A binder for this site on the Pantoea tail fiber assembly protein faces a mixed chemical problem. Exposed backbone, polar helical side chains and hydrophobic patches lie close together, and any polar group that loses its water needs a new partner. All structures and binding verdicts here come from computation, not experiment.

Target sequence: MMEFSRFTSGEPVLANDKSLKQRHGVLFLFDENGNEWYQCQKLFSVNTVKVAYDSNGIIRSVAKDVSMLWPFELSVAEVSLDDKSDLIDSSGCWKYENGKIFKNEDSVFCGSKSDFEAARGELLDSALKNITLLHIKLMLKIPLNKEEDDSLHHWIGYMDTLSAMNSNDYKTLKLPDLPEMNV

Starting minibinder, 94 residues: GSEIRRVTISIYDPTADEDELPDDGDYIDDYSLWYDEDLFAEYDSAEEYFKSLVEDALEYNPAYEGVEIIDSESDDDKVYFIANNGELIEADLD

Folding the sequences together gives this model.
């Protein structure tokens, strides 16, 4: 399994490569050890998935055909094909570390706009469940104690925050964690 | 603004028909080059650019027998060449 350190732009050394750059604008990348990207491509296995990942290990590009990757400021590794290989994408939801691929727990949001709307809806539904008893007490004119009243206002504020989010900004938004209910 | 584009150079079996595009079974190798789009402005056409690029790349690749050039980034910029005894002949995409 091949792995190369972070690639950056560099000047080609071989006369043919210099000519390609000078005459045709062909671009070249080099890893931290001086390995040149077009030559590195020849070392990868055909039957693997290639992932390009940043300094935090976040996968930014994925391909089975390594020639489809342009790993500017990224490291590149290959992993064996398996049943989860088709799930790996460049959404920021996947990390690579030491031959392993796993979900990025620190991602702001992993998915589409539709997935964001669904996740926000689940949080709103959970918040509603948490205030249902308090709402019934108010309808029945049963007084809330101080802790119950503070909790109700806290949950309402949380729901207001969720509802005010513009789902078109989903790539830059972080869904707030549910408030803690029990200690 | 300018963008980085990719061109694929496919090496095909030299026994294929000289005047027709290779099919999937005819390719023996391929590779890609990445380039700055701004260089199209220095050529009369994308076709002339790709022909010049492939000719220079193939001088250093001993597999001269067959070449197909595909701009994988745009259907409108696709051009095809078939090598015949080291001479590139433009081929039409059907």
């Amino acid at each position: 399994m091949m792995e190369f350190s972070r690639f950056t732009s560099g000047e080609p050394v071989l006369a043919n490569d210099k000519s390609l750059k000078q005459r045709h604008g062909v671009l070249f990348l080099f890893d931290e050890n001086g390995n040149e990207w077009y030559q590195c491509q020849k070392l990868f296995s055909v039957n693997t998935v290639k992932v390009a990942y940043d300094s935090n290990g976040i996968i930014r590009s994925v391909a089975k055909d390594v020639s489809m990757l342009w790993p500017f400021e990224l490291s590149v590794a290959e992993v064996s094909l398996d049943d989860k290989s088709d799930l790996i994408d460049s959404s920021g939801c996947w990390k690579y570390e030491n031959g392993k691929i796993f979900k990025n727990e620190d991602s702001v949001f992993c998915g589409s706009k539709s997935d964001f709307e669904a996740a926000r809806g689940e949080l709103l539904d959970s918040a509603l469940k948490n205030i249902t008893l308090l709402h019934i007490k108010l309808m029945l004119k049963i007084p809330l104690n101080k802790e119950e009243d503070d909790s109700l206002h806290h949950w309402i504020g949380y729901m207001d925050t969720l509802s005010a989010m513009n789902s078109n900004d989903y790539k830059t938004l972080k869904l707030p964690d549910l408030p803690e209910m029990n200690v | 603004g300018s963008e980085i584009r990719r061109v694929t150079i496919s090496i095909y079996d030299p026994t294929a028909d000289e005047d027709e595009l290779p099919d999937d079974g005819d390719y023996i190798d391929d590779y890609s080059l990445w380039y700055d789009e701004d260089l199209f402005a220095e050529y009369d056409s994308a076709e002339e650019y790709f022909k010049s690029l492939v000719e220079d790349a193939l001088e250093y690749n001993p597999a001269y027998e067959g070449v197909e050039i595909i701009d994988s980034e745009s259907d409108d910029d696709k051009v095809y060449f078939i090598a015949n005894n080291g001479e590139l002949i433009e081929a039409d995409l059907d």

Initially, the binder's second strand forms backbone hydrogen bonds with target Gly25 and Leu27, while its first two helices gather around target His24. Each mutant is made from, and compared with, the best design so far, called the parent.

## Mutant 1

Trp34Met with Tyr35Phe is predicted to impair binding. On the parent's second strand, Trp34 lies against target Tyr38, Met68, Leu69 and Trp70, and Tyr35 against Val26. Methionine may cover that broad patch poorly, but the mutant cannot be placed reliably, and neither edit is isolated.

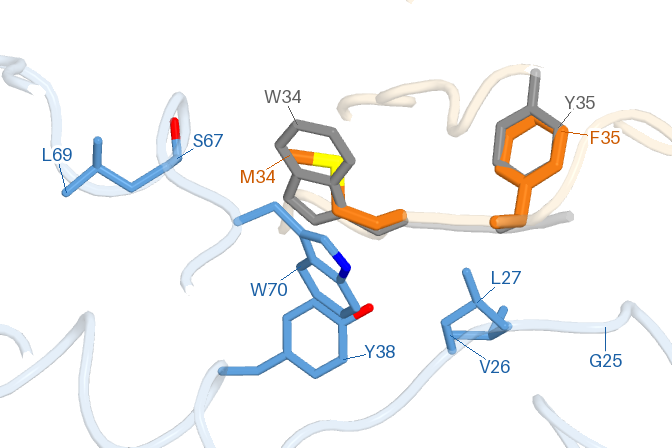
Trp34Met and Tyr35Phe near target Val26, Tyr38 and Trp70, with old side chains gray, new ones orange and target residues blue. In every panel, a dashed line is a polar contact in that particular model; the description keeps to bonds found in a majority of the models.

## Mutant 2

Arg6Ser and Asp36Gln together diminish predicted binding. First-strand position 6 loses its faint contact with target Ser67 and Met68. Second-strand position 36 trades a backbone hydrogen bond to target Gly25 for packing against Leu27, suggesting that the strand pairing is disturbed.

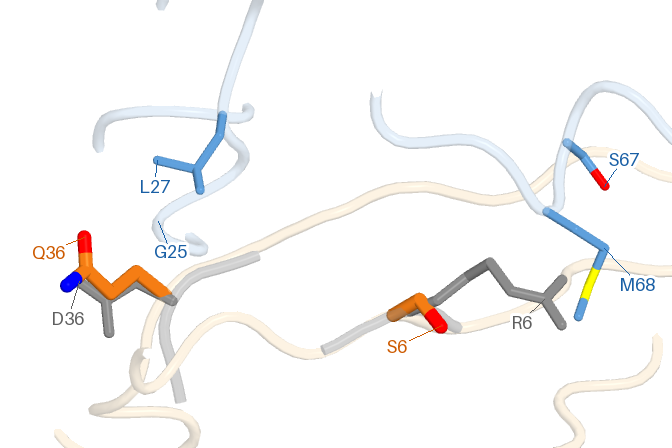
Asp36Gln and Arg6Ser with target Gly25, Leu27, Ser67 and Met68.

## Mutant 3

Tyr49Leu plus Ala57Arg is predicted to impair binding severely. In the parent's second helix, Tyr49 rests on target His24 and hydrogen-bonds to its backbone, while Ala57 grazes Leu20. Leucine lacks the hydroxyl and arginine may crowd the site, though no dependable model tests either idea.

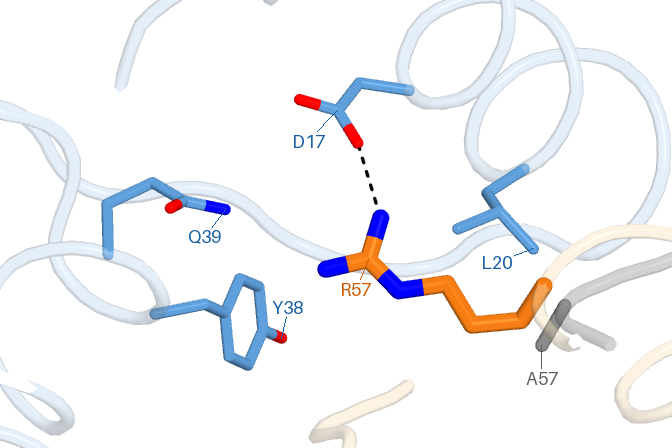
Ala57Arg with target Asp17, Leu20, Tyr38 and Gln39.

## Mutant 4

Combining Leu33Lys with Ala57Ser is expected to diminish binding. Leu33, on the second strand, sits against target Val26 and Tyr38, where burying a charge would probably be costly. The mutant's placement is uncertain, however, and the serine could contribute.

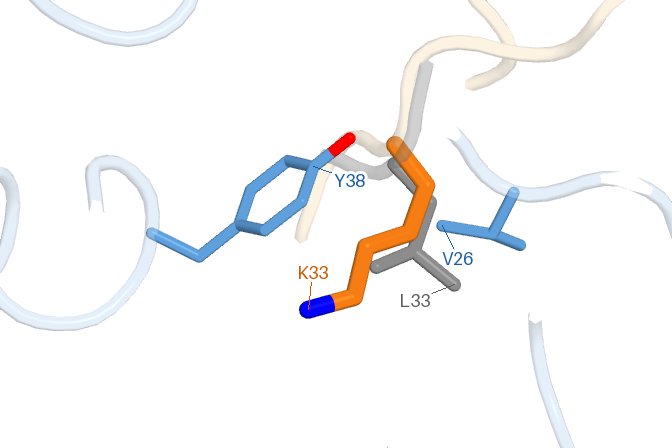
Leu33Lys with target Val26 and Tyr38.

## Mutant 5

Leu39Tyr is predicted to improve binding. This first-helix position keeps its contacts with target His24 and Gly25 and now reaches Arg23. The longer aromatic side chain plausibly covers more of the end of the target's helix. Tyr39 is carried forward.

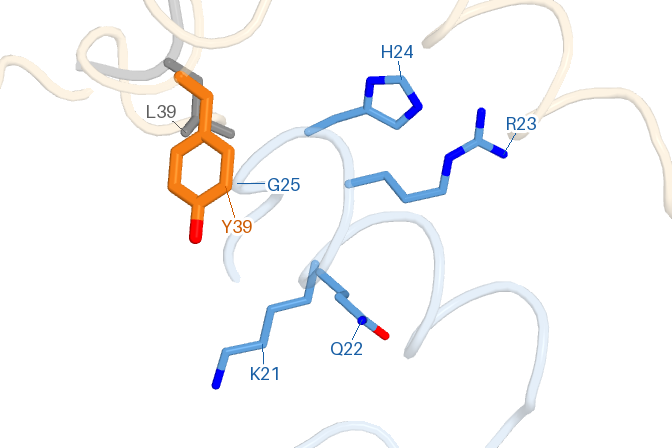
Leu39Tyr with target Arg23, His24 and Gly25.

## Mutant 6

Ile4Trp with Trp34Lys sharply diminishes predicted binding. In the parent, first-strand Ile4 touches target Leu27, and Trp34 covers Tyr38, Leu69 and Trp70. Lysine seems ill suited to that hydrophobic surface, but without a credible complex, excess bulk at position 4 cannot be excluded.

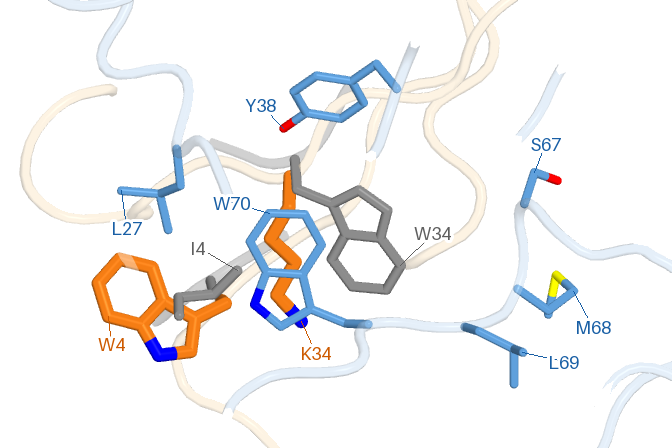
Trp34Lys and Ile4Trp with target Leu27, Tyr38, Leu69 and Trp70.

## Mutant 7

On its own, Leu53Tyr is predicted to impair binding greatly. This second-helix residue still contacts target His24 and adds Leu20, but binder Tyr43 loses its hydrogen bond to His24. The larger ring probably upsets the fit around the histidine, so a new contact need not be a gain.

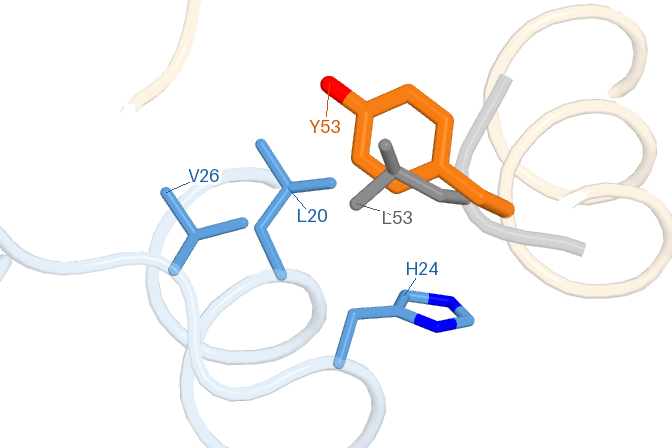
Leu53Tyr with target Leu20, His24 and Val26.

## Mutant 8

Tyr60Phe leaves predicted binding essentially unchanged. Either ring at this loop position leans on target Asn16, suggesting that the hydroxyl is dispensable. Binder Trp34 gains a hydrogen bond to the backbone of target Ser67 without evident benefit. The parent keeps Tyr60.

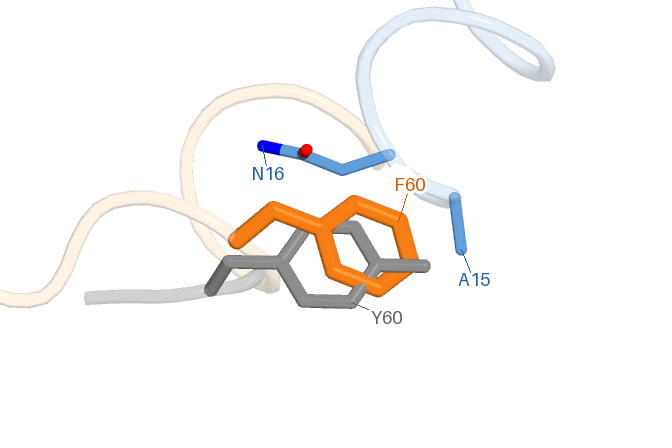
Tyr60Phe with target Ala15 and Asn16.

## Mutant 9

Predicted binding is heavily impaired by Tyr35Trp with Asp56Glu. The parent's Tyr35 touches target Val26, and its second-helix Asp56 forms a salt bridge with Arg23 and a hydrogen bond with His24. Both edits preserve chemical character but add size, which may spoil the fit. The new contacts cannot be assigned reliably.

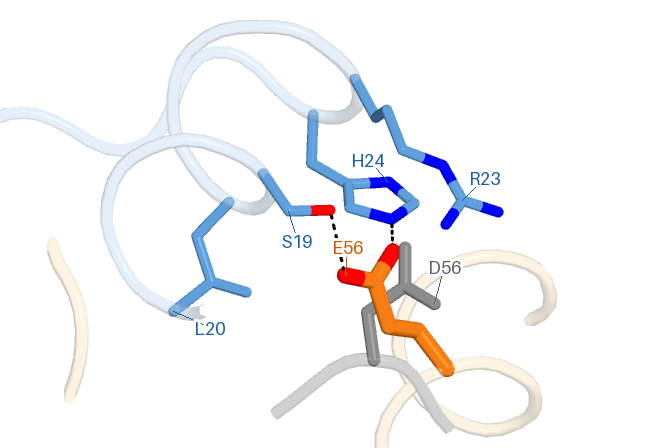
Asp56Glu with target Ser19, Leu20, Arg23 and His24.

## Mutant 10

Asp36Glu and Ser52Leu are together predicted to diminish binding. Like glutamine earlier, Glu36 meets target Leu27 and loses the backbone bond to Gly25, so charge alone appears insufficient there. On the second helix, Leu52 presses on target His24, which serine only brushed, while binder Tyr49 loses its bond to that residue's backbone.

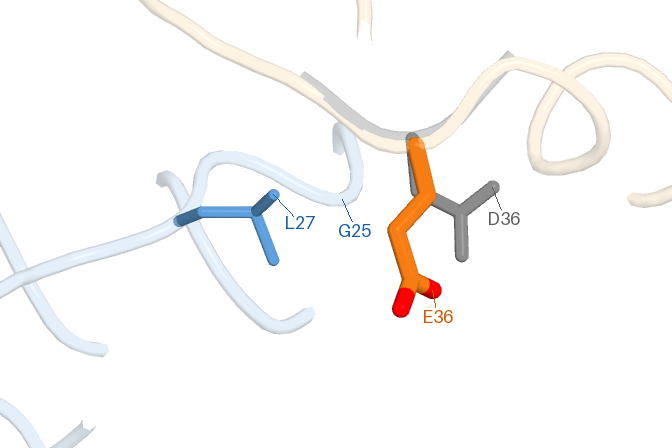
Asp36Glu with target Gly25 and Leu27.

## Mutant 11

Pairing Ser52Phe with Asp56Ala impairs modelled binding. Ala56 loses the salt bridge to target Arg23 and the hydrogen bond to His24. Phe52 now contacts His24, but binder Tyr49 and Leu53 no longer do. Binder Glu55 takes over the salt bridge, apparently without making up for these losses.

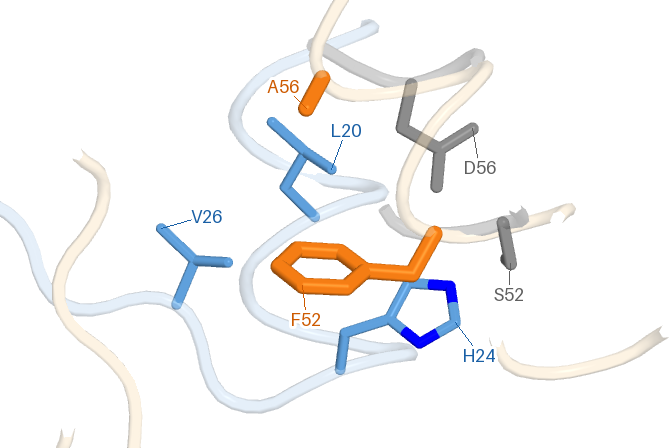
Asp56Ala and Ser52Phe with target Leu20, His24 and Val26, the old binder overlaid on the new pose.

## Mutant 12

Ser32Met plus Leu53Gln is predicted to diminish binding drastically. In the parent, second-strand Ser32 only skims target Tyr38 and Ser67, while Leu53 flanks His24. A polar glutamine may be a poor substitute there, but no trustworthy arrangement emerges to separate the edits.

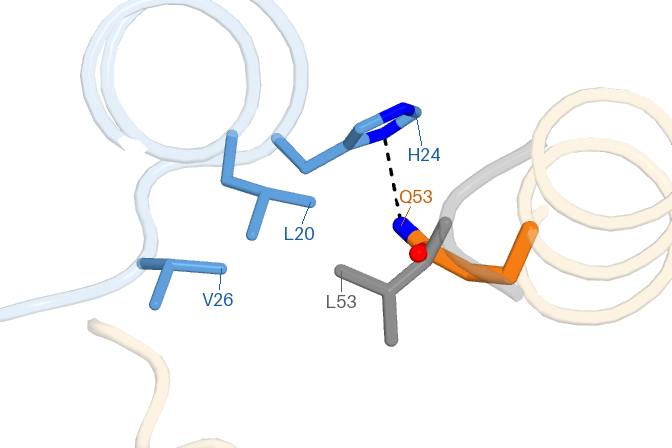
Leu53Gln with target Leu20, His24 and Val26.

## Mutant 13

Leu33Phe with Tyr35Phe is predicted to boost binding. Phe33 retains contact with target Val26 and Tyr38 and extends to Leu20, while Phe35 stays on Val26. Binder Arg6 and Trp34 gain hydrogen bonds to target Ser67, as does Ser52 to His24, although Trp34 stops packing against Tyr38. Fuller hydrophobic coverage is a plausible reason, but the credit belongs to the pair. Both edits join the parent.

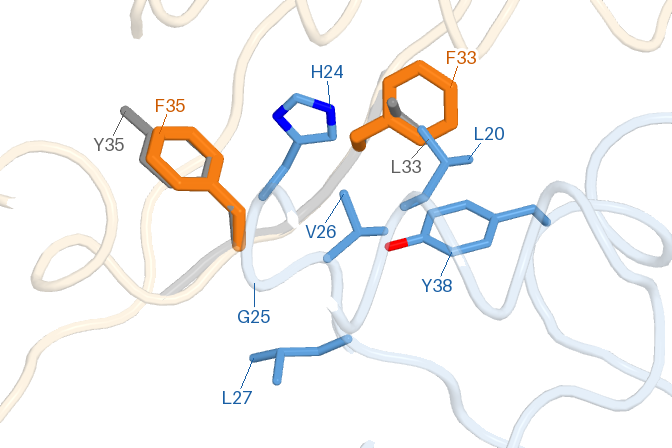
Leu33Phe and Tyr35Phe with target Leu20, Val26 and Tyr38.

## Mutant 14

Tyr39His and Leu53Thr strongly impair predicted binding. His39 no longer reaches target Arg23. Thr53 adds a hydrogen bond to target His24, but binder Ser52 loses its own, and Phe33 and Phe35 lose contact with Leu20 and Val26, respectively. The smaller, more polar side chains seem to loosen the surrounding packing.

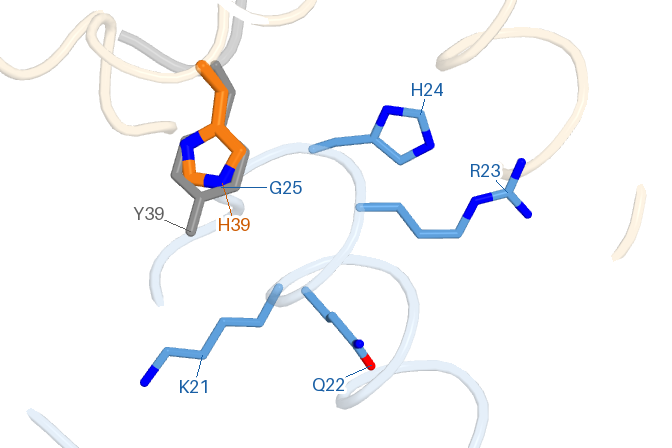
Tyr39His with target Arg23, His24 and Gly25.

## Mutant 15

Together, Asp30Arg and Asp75Lys are predicted to improve binding. These positions, on the second and third strands, make no persistent target contact before or after, so direct contacts do not explain the result. Binder Arg6 gains a salt bridge with target Asp65, perhaps helped by the acidic binder becoming less negative. Both edits are kept.

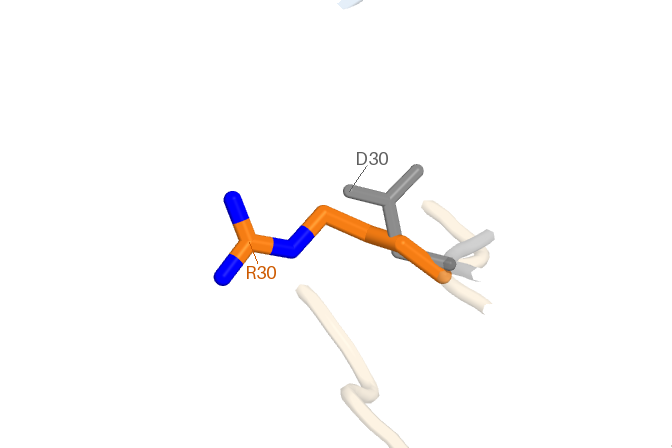
Asp30Arg, with no target residue near enough to draw.

## Mutant 16

Glu3Lys with Trp34Phe is expected to diminish binding greatly. Loop position 3 has no lasting target contact in either form. Phe34 keeps the backbone's hydrogen bonds and still touches target Leu69 and Trp70, but loses Met68 and the bond to Ser67. Binder Arg6 also loses its bonds to target Asp65 and Ser67. Tryptophan's size and ring NH probably matter, though the edit is not tested alone.

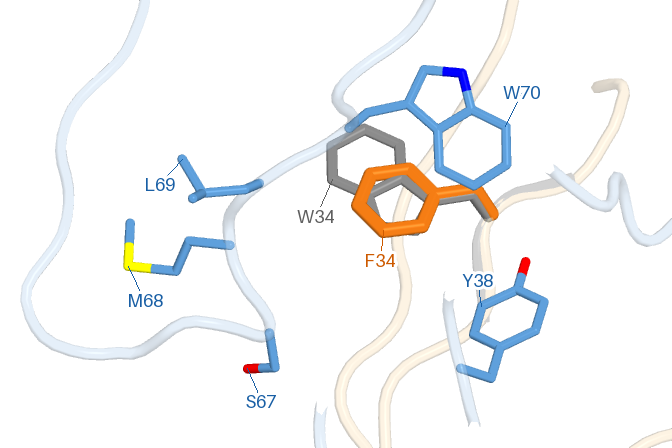
Trp34Phe with target Ser67, Met68, Leu69 and Trp70.

## Mutant 17

Asp56Trp plus Ala57Pro is predicted to impair binding. Trp56 lies against target Asn16, Ser19 and Leu20, giving up the Arg23 salt bridge and a hydrogen bond to Ser19. Pro57 loses alanine's glancing contacts and may distort the second helix. Binder Arg6 again loses its bridge to target Asp65.

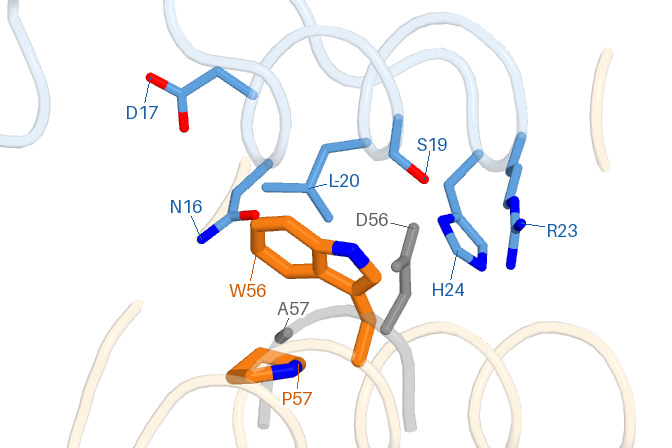
Asp56Trp and Ala57Pro with target Asn16, Ser19, Leu20 and Arg23.

## The design and its target

The best design is mutant 15, carrying Asp30Arg, Leu33Phe, Tyr35Phe, Leu39Tyr and Asp75Lys. It is predicted to bind far better than the start, with a confidently modelled interface.

Final sequence: GSEIRRVTISIYDPTADEDELPDDGDYIDRYSFWFDEDYFAEYDSAEEYFKSLVEDALEYNPAYEGVEIIDSESKDDKVYFIANNGELIEADLD

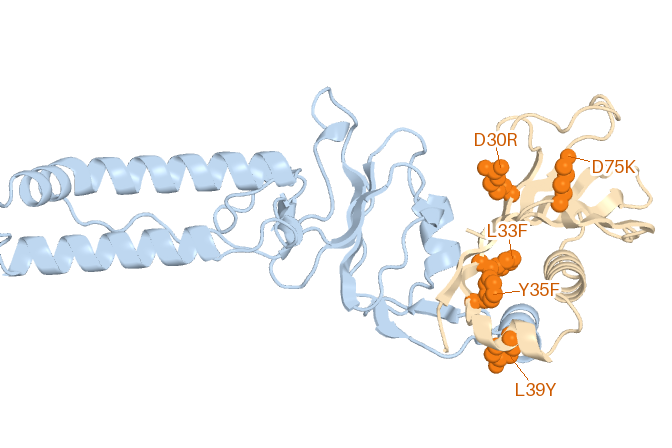
The final complex, with the target pale blue, the binder pale orange and side chains that differ from the start as orange spheres.

The predictions favor a binder strand whose backbone pairs with target Gly25 and Leu27 through Asp36 and Trp34. Along it, tryptophan at 34 covers target Met68 to Trp70, and phenylalanines at 33 and 35 cover Leu20 and Val26. Nearby, binder Arg6 engages target Asp65 and Ser67, and reduced negative charge outside the interface may help.

Around target Arg23 and His24, the predictions favor tyrosines at binder positions 39, 43 and 49, a medium-sized hydrophobic leucine at 53 and a short acidic side chain at 56. They disfavor tyrosine at 53. On the less certain evidence of paired edits, they also disfavor replacing Trp34 or Asp56, lengthening Asp36, charging position 33, making 53 polar, and adding bulk at 52 or 57. At this site, extra packing tends not to pay when it displaces existing hydrogen bonds.